The target was an autophagy-related protein from a viral metagenome.

Target sequence: MTDAAYKALDFFEHGKVYFTKKILFKDRHSFEKRSSEANKIMEKYSNRIPVICECIGEGLPKIDRNKYLAPSDLSMAQFLYVIRKRIKIKPEQSIYIFVGNSVVVAGCQTIGTVYEHHKDLDGFLYTYYSGENTFG

Starting binder: NIREFLADLYKALGGNDMKFLKALIEILKYLDRYKEENPDLSEEVQKDIDSTDKVVREVIDEILIFKGDGDSSNQ

Co-folded model of the target and the binder:
Amino acid sequence: MTDAAYKALDFFEHGKVYFTKKILFKDRHSFEKRSSEANKIMEKYSNRIPVICECIGEGLPKIDRNKYLAPSDLSMAQFLYVIRKRIKIKPEQSIYIFVGNSVVVAGCQTIGTVYEHHKDLDGFLYTYYSGENTFG
Amino acid sequence: NIREFLADLYKALGGNDMKFLKALIEILKYLDRYKEENPDLSEEVQKDIDSTDKVVREVIDEILIFKGDGDSSNQ
Repeated sequence: MTDAAYKALDFFEHGKVYFTKKILFKDRHSFEKRSSEANKIMEKYSNRIPVICECIGEGLPKIDRNKYLAPSDLSMAQFLYVIRKRIKIKPEQSIYIFVGNSVVVAGCQTIGTVYEHHKDLDGFLYTYYSGENTFG
Repeated sequence: NIREFLADLYKALGGNDMKFLKALIEILKYLDRYKEENPDLSEEVQKDIDSTDKVVREVIDEILIFKGDGDSSNQ
């Protein structure tokens, strides 16, 4: 409710494209449900990180699976390689990945390190991909 | 048979999912590089490469995608 209103305002003020056509994982699931699921997974698998990967840009296909359980020592570059193969983009198309509050991280960083610094309050690591470098 | 090869590779890596996942990603990178370096491959060879690529990606999915507590992913 307030999240939807905030996203509408953000879209109008910053020209971002996720207002009307993009219902994100956080919009579809309550904080309590998301937090419970992340906690369960982290208790069950000590070396795995629950990761959400969603499209925020135009011009790229929507990914068919947005929820991953990634080994903590997998690099961001390795993860992005898998995402690229999954969304079936043309070789000439650029893809950019953003973490948390639209921060770009070095590809050599592990998902575990990125998780420590950018995890959401609900326990998931949120990643987003776009065909554009950013809106700036 | 590519799936038998991958099963043998998994065993050779000591049944370690992490080492296996990294090896699978390297195989994908190798196949992509091979296609880029050999643009005039026959259709038969290209089909074999694409089939191998697909199987490797399916195995990666078995490791990476949430196969959890009966939860269905919202997409």

All structures and outcomes here were computed, not measured, with each effect judged by comparing predicted interfaces.

The first candidate carried L28I, I63H and Q75R, and predicted affinity fell. I28 packed against the target's Y81, and H63 kept the backbone hydrogen bond to target R48, but R75 lost the glutamine's contact with target D64. No single mutation could be blamed, and the starting binder remained the working design.

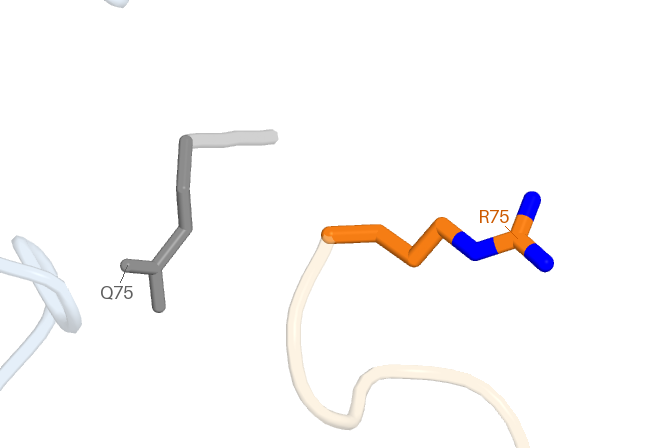
Q75R, with the old binder overlaid on the new pose and no target residue near enough to draw; close-ups show old side chains gray, new ones orange and target residues blue. Throughout, dashed lines are the polar contacts of just the one model drawn; some don't hold up in repeat predictions, and the text doesn't count them.

D32E, in the binder's second helix, was predicted to bind far worse. The aspartate had made a hydrogen bond to target Y81 and a salt bridge with target K85; glutamate kept only the hydrogen bond. Since the charge was unchanged, the extra methylene probably misplaced the carboxylate. D32 stayed.

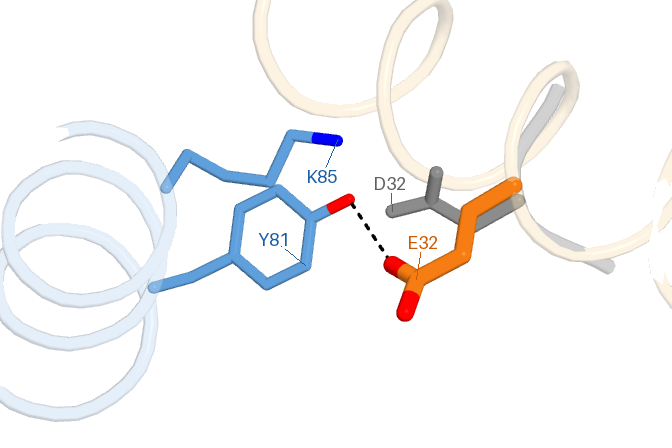
D32E beside target Y81 and K85.

With L28M, L64K and Q75I, the modelled interface deteriorated sharply, and the candidate was dropped. The binder could not be placed reliably, leaving no new contacts to interpret. L64, in the third helix, had packed on target A70 and V82 while its backbone hydrogen-bonded to target L69. A charge in that nonpolar spot was a plausible cause, though it was not tested alone.

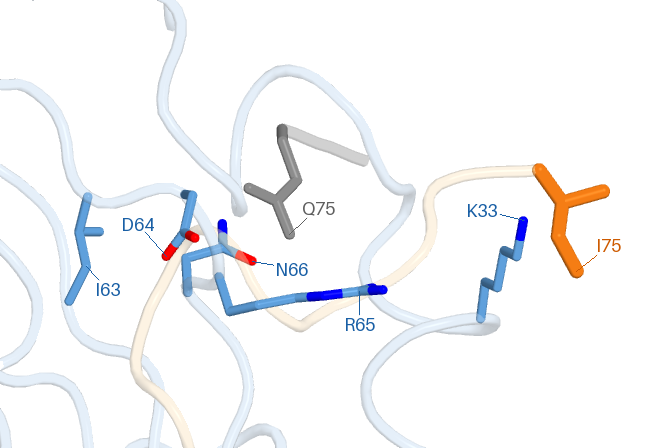
Q75I overlaid on the earlier pose, near target K33, D64, R65 and N66.

Next came R57Q, S72P and S73K, and predicted affinity rose. R57, in the third helix, had held a positive charge close to target K85. Glutamine kept the packing and presumably relieved the repulsion. In the binder's tail, P72 and K73 only grazed target R65, while Q75 gained a backbone hydrogen bond to target N66. The credit could not be divided, and all three mutations entered the working design.

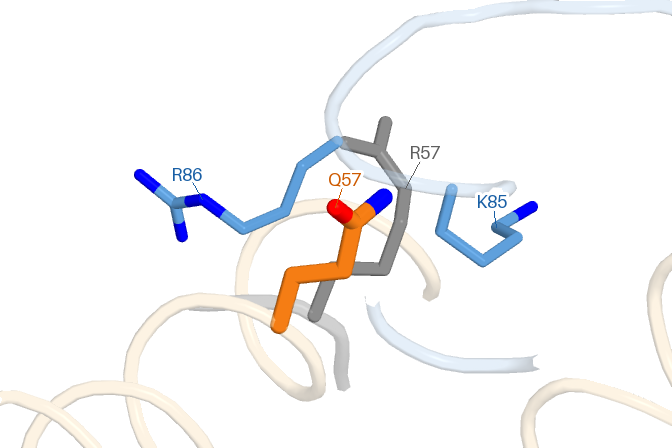
R57Q with target K85 and R86.

K22D and E26S, both in the second helix, were together expected to enhance affinity. K22 had rested against target Q78, whereas D22 hydrogen-bonded to it, as suits a carboxylate facing an amide. Position 26 had no lasting target contact before or after. The new bond was the likelier explanation, and both mutations were carried forward.

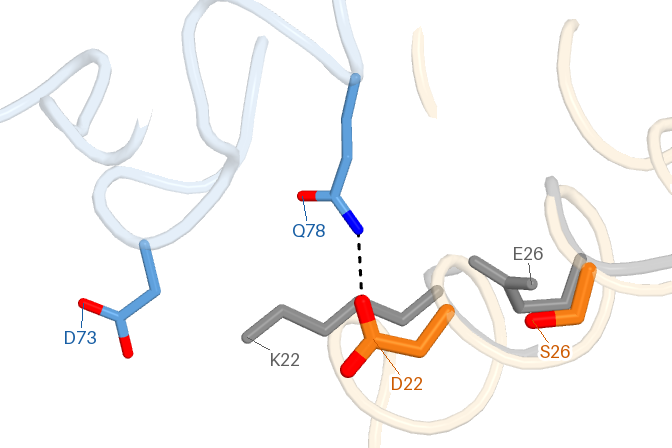
K22D and E26S with target D73 and Q78.

K29W left predicted affinity about the same. The lysine, in the second helix, had packed on target Y81, and the tryptophan variant made a backbone hydrogen bond to that residue instead. The large ring offered no evident advantage and was not kept.

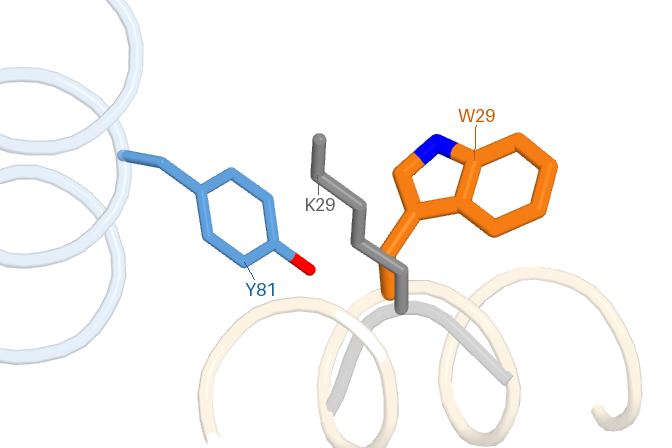
K29W next to target Y81.

The modelled interface was no better or worse with P72M. The tail proline had only brushed target R65, while methionine packed against target F25, H29, K33, R34 and E37. These contacts did not explain the flat result, although pinning down a flexible tail may bring little net benefit. P72 remained.

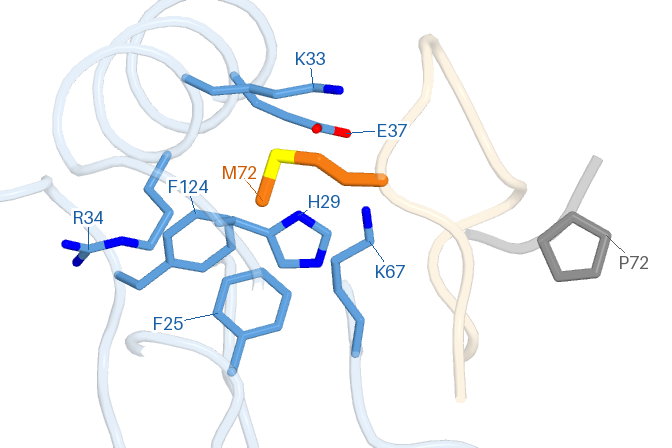
P72M, with the old binder overlaid on the new pose, among target F25, H29, K33, R34 and E37.

A candidate with N1S and K29L was predicted to bind about as well as the working design. The binder's first residue had no persistent target contact in either form, and L29 lay against target Y81 as the lysine had. That contact apparently did not need a charge. Neither mutation was adopted.

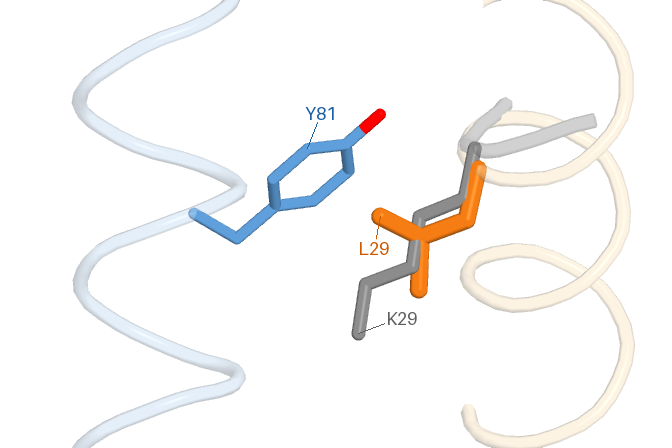
K29L against target Y81.

D17K, L21V and I25Q made predicted affinity fall steeply, and no dependable pose emerged. All three sat in the second helix, where D17 had formed a salt bridge with target R48, L21 had packed on target P71, and I25 on target Q78, Y81 and V82. Reversing the charge, shortening the leucine or making the isoleucine polar could each have done harm. All were discarded.

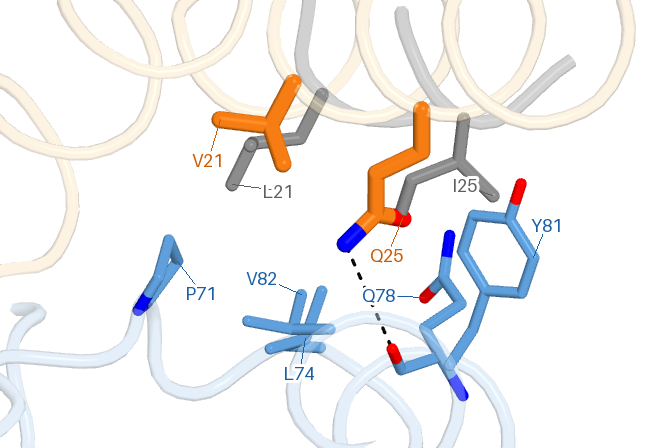
I25Q and L21V with target P71, L74, Q78, Y81 and V82.

F66W, in the loop after the third helix, improved the modelled interface. In the working design, F66 had packed only on target L69. W66 nestled among target E37, I41, P50, K67, Y68, L69 and F124, with a backbone hydrogen bond to K67. Phenylalanine had made those same contacts in the starting model, so the larger indole may simply have filled the pocket more securely. W66 joined the working design.

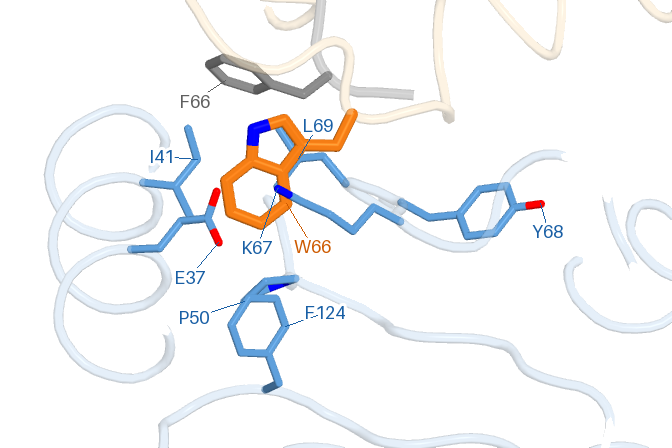
F66W among target E37, I41, P50, K67, Y68, L69 and F124.

Pairing I25R with the reversion W66F was expected to reduce affinity greatly, and the binder's placement became uncertain. Phenylalanine had been compatible with earlier poses, so suspicion fell mainly on arginine, which put a charge where I25 had packed against target Q78, Y81 and V82. The working design was unchanged.

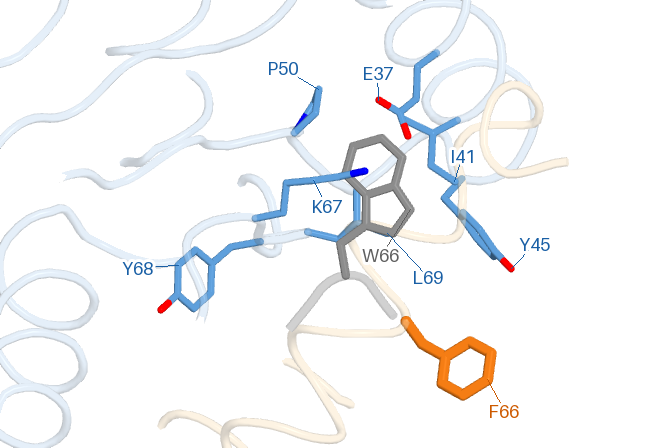
W66F overlaid on the earlier pose, with target E37, I41, Y45, P50 and K67 to L69.

The candidate bearing L21F, K73R and N74S was predicted to bind much worse and was set aside. F21 packed on target L74 in place of P71. Meanwhile, binder D17 lost its salt bridge with target R48, and binder I25 lost contact with target Q78 and V82. Neither new tail residue held on to the target.

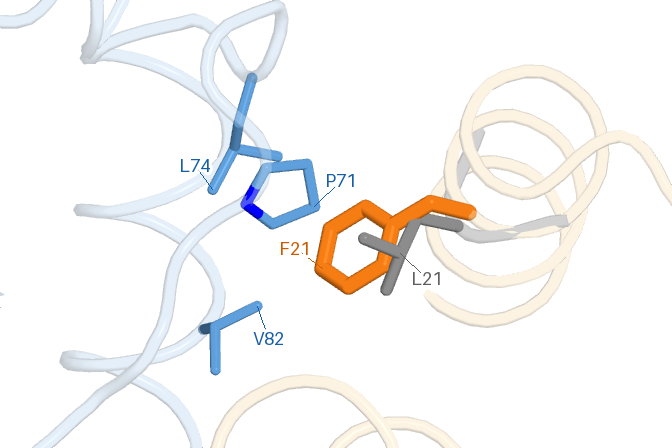
L21F with target P71, L74 and V82.

Predicted affinity fell with W66A and K73A. A66 kept the backbone hydrogen bond to target K67 and touched K67 and L69, but a methyl group could not reach the rest of the pocket. K73 had only skimmed target Y45 and R48, so the missing ring probably mattered more. Both original residues were retained.

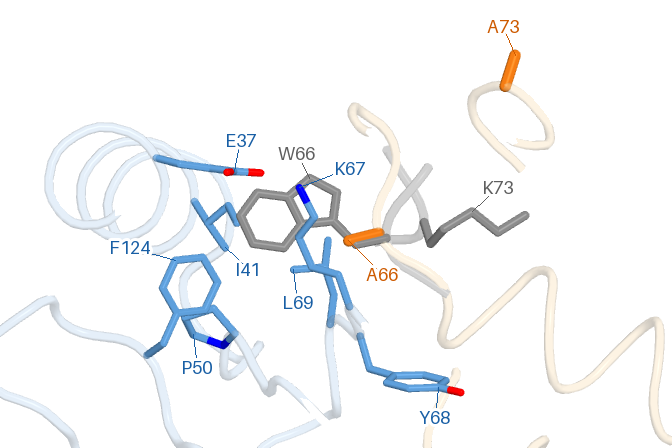
W66A and K73A with target E37, I41, P50, K67 to L69 and F124.

L28M with D53S made little difference to predicted affinity and was not taken up. M28 added packing on target K85 to the leucine's contact with target Y81, while S53 gave up the third helix's salt bridge to K85. Either that bridge was dispensable or the two changes offset each other.

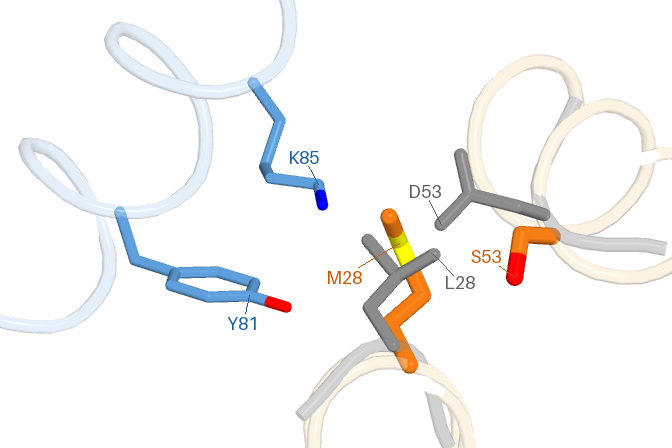
L28M and D53S near target Y81 and K85.

L21F was then tried alone, and the modelled interface deteriorated severely. The ring again sat on target L74 instead of P71, and binder D17 and I25 lost the same contacts as before. This mutation was therefore enough to produce a large loss, probably because its bulk displaced the second helix. Leucine stayed.

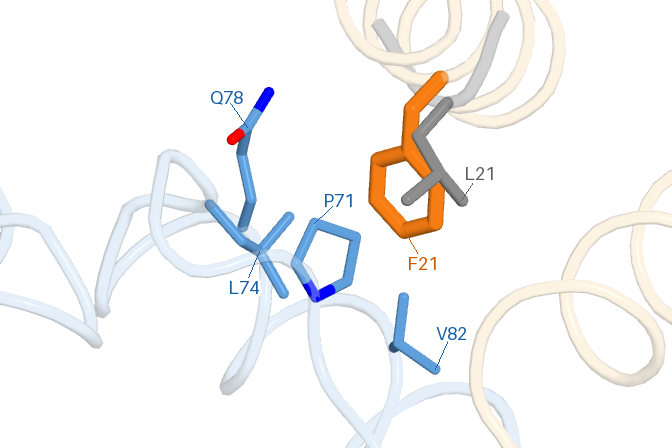
L21F with target P71, L74, Q78 and V82.

Q57W and K73E together were predicted to bind far worse. W57 packed on target V82 as well as K85, and E73 gained a salt bridge with target R28, hydrogen bonds to target H29 and N66, and packing on F25 and H29. Binder D53 lost its bridge to K85, but an earlier candidate had tolerated that. The contacts gave no clear explanation, and the pair was rejected.

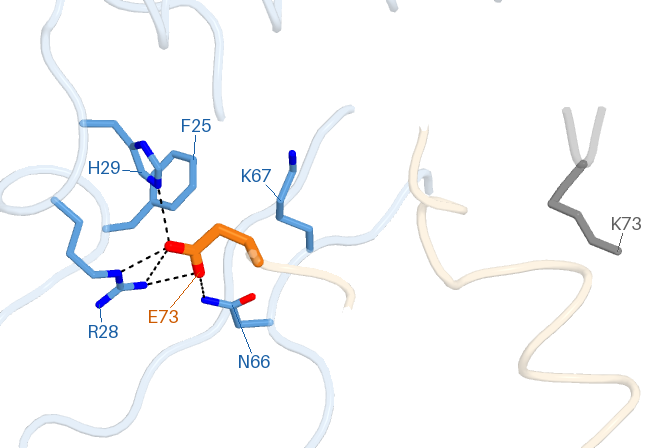
K73E, with the old binder overlaid on the new pose, near target F25, R28, H29, N66 and K67.

With E43K, predicted affinity held level. Neither side chain at this third-helix position engaged the target, which probably explains why a charge reversal was tolerated. The working design kept E43.

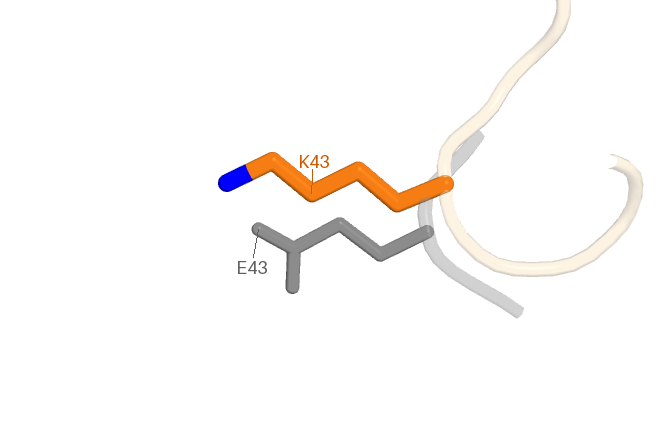
E43K, with no target residue close enough to draw.

K29Y and N74Q left the modelled interface essentially as good as before and were not adopted. Y29 packed on target Y81, as lysine and leucine had, and binder position 74 stayed free of steady contact.

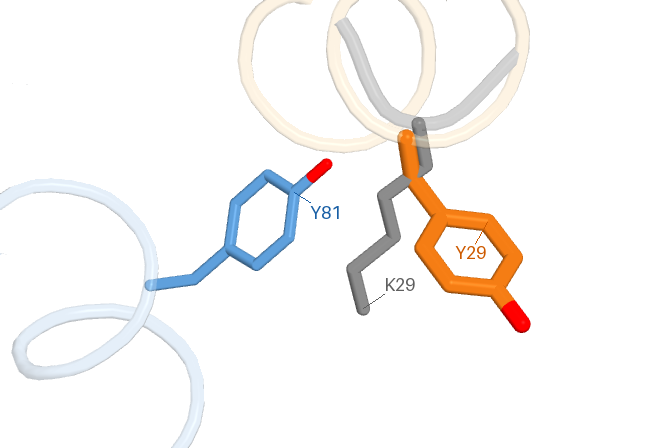
K29Y beside target Y81.

The best design overall carried K22D, E26S, R57Q, F66W, S72P and S73K. Its interface was modelled with confidence, and it was predicted to bind far better than the starting binder.

Final binder: NIREFLADLYKALGGNDMKFLDALISILKYLDRYKEENPDLSEEVQKDIDSTDKVVQEVIDEILIWKGDGDPKNQ

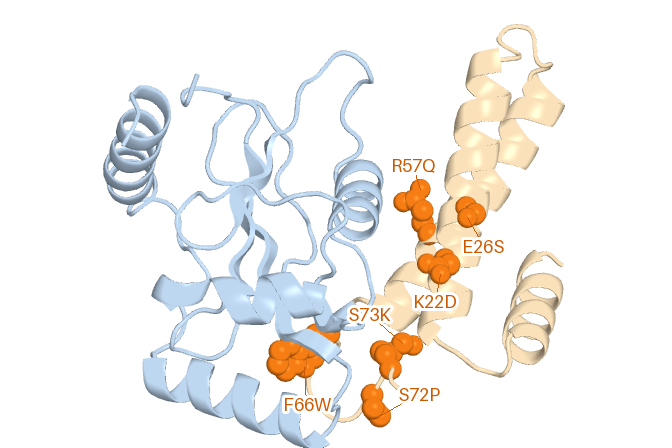
The final complex, with the target pale blue, the binder pale orange and side chains that differ from the start as orange spheres.

For this target, the predictions favor a large aromatic at binder position 66, preferably tryptophan, in the pocket around target I41, P50, L69 and F124. Backbone hydrogen bonds from binder positions 64 and 66 to target L69 and K67 accompany it. They also favor aliphatic side chains on the adjoining surface: binder L21 against target P71, and binder I25, I60 and L64 around target V82.

Around this core, the favored design sets binder D17, D32 and D61 against target R48, K85 and R86, respectively, with D22 hydrogen-bonding to target Q78 and a neutral glutamine at 57 beside K85. Binder positions 29 and 43 appear tolerant, and extra tail contacts did not reliably help. The clearest things to avoid are phenylalanine at 21 and glutamate at 32. Evidence from combined mutations also argues against alanine at 66, polar or charged residues at 25, and lysine at 17 or 64.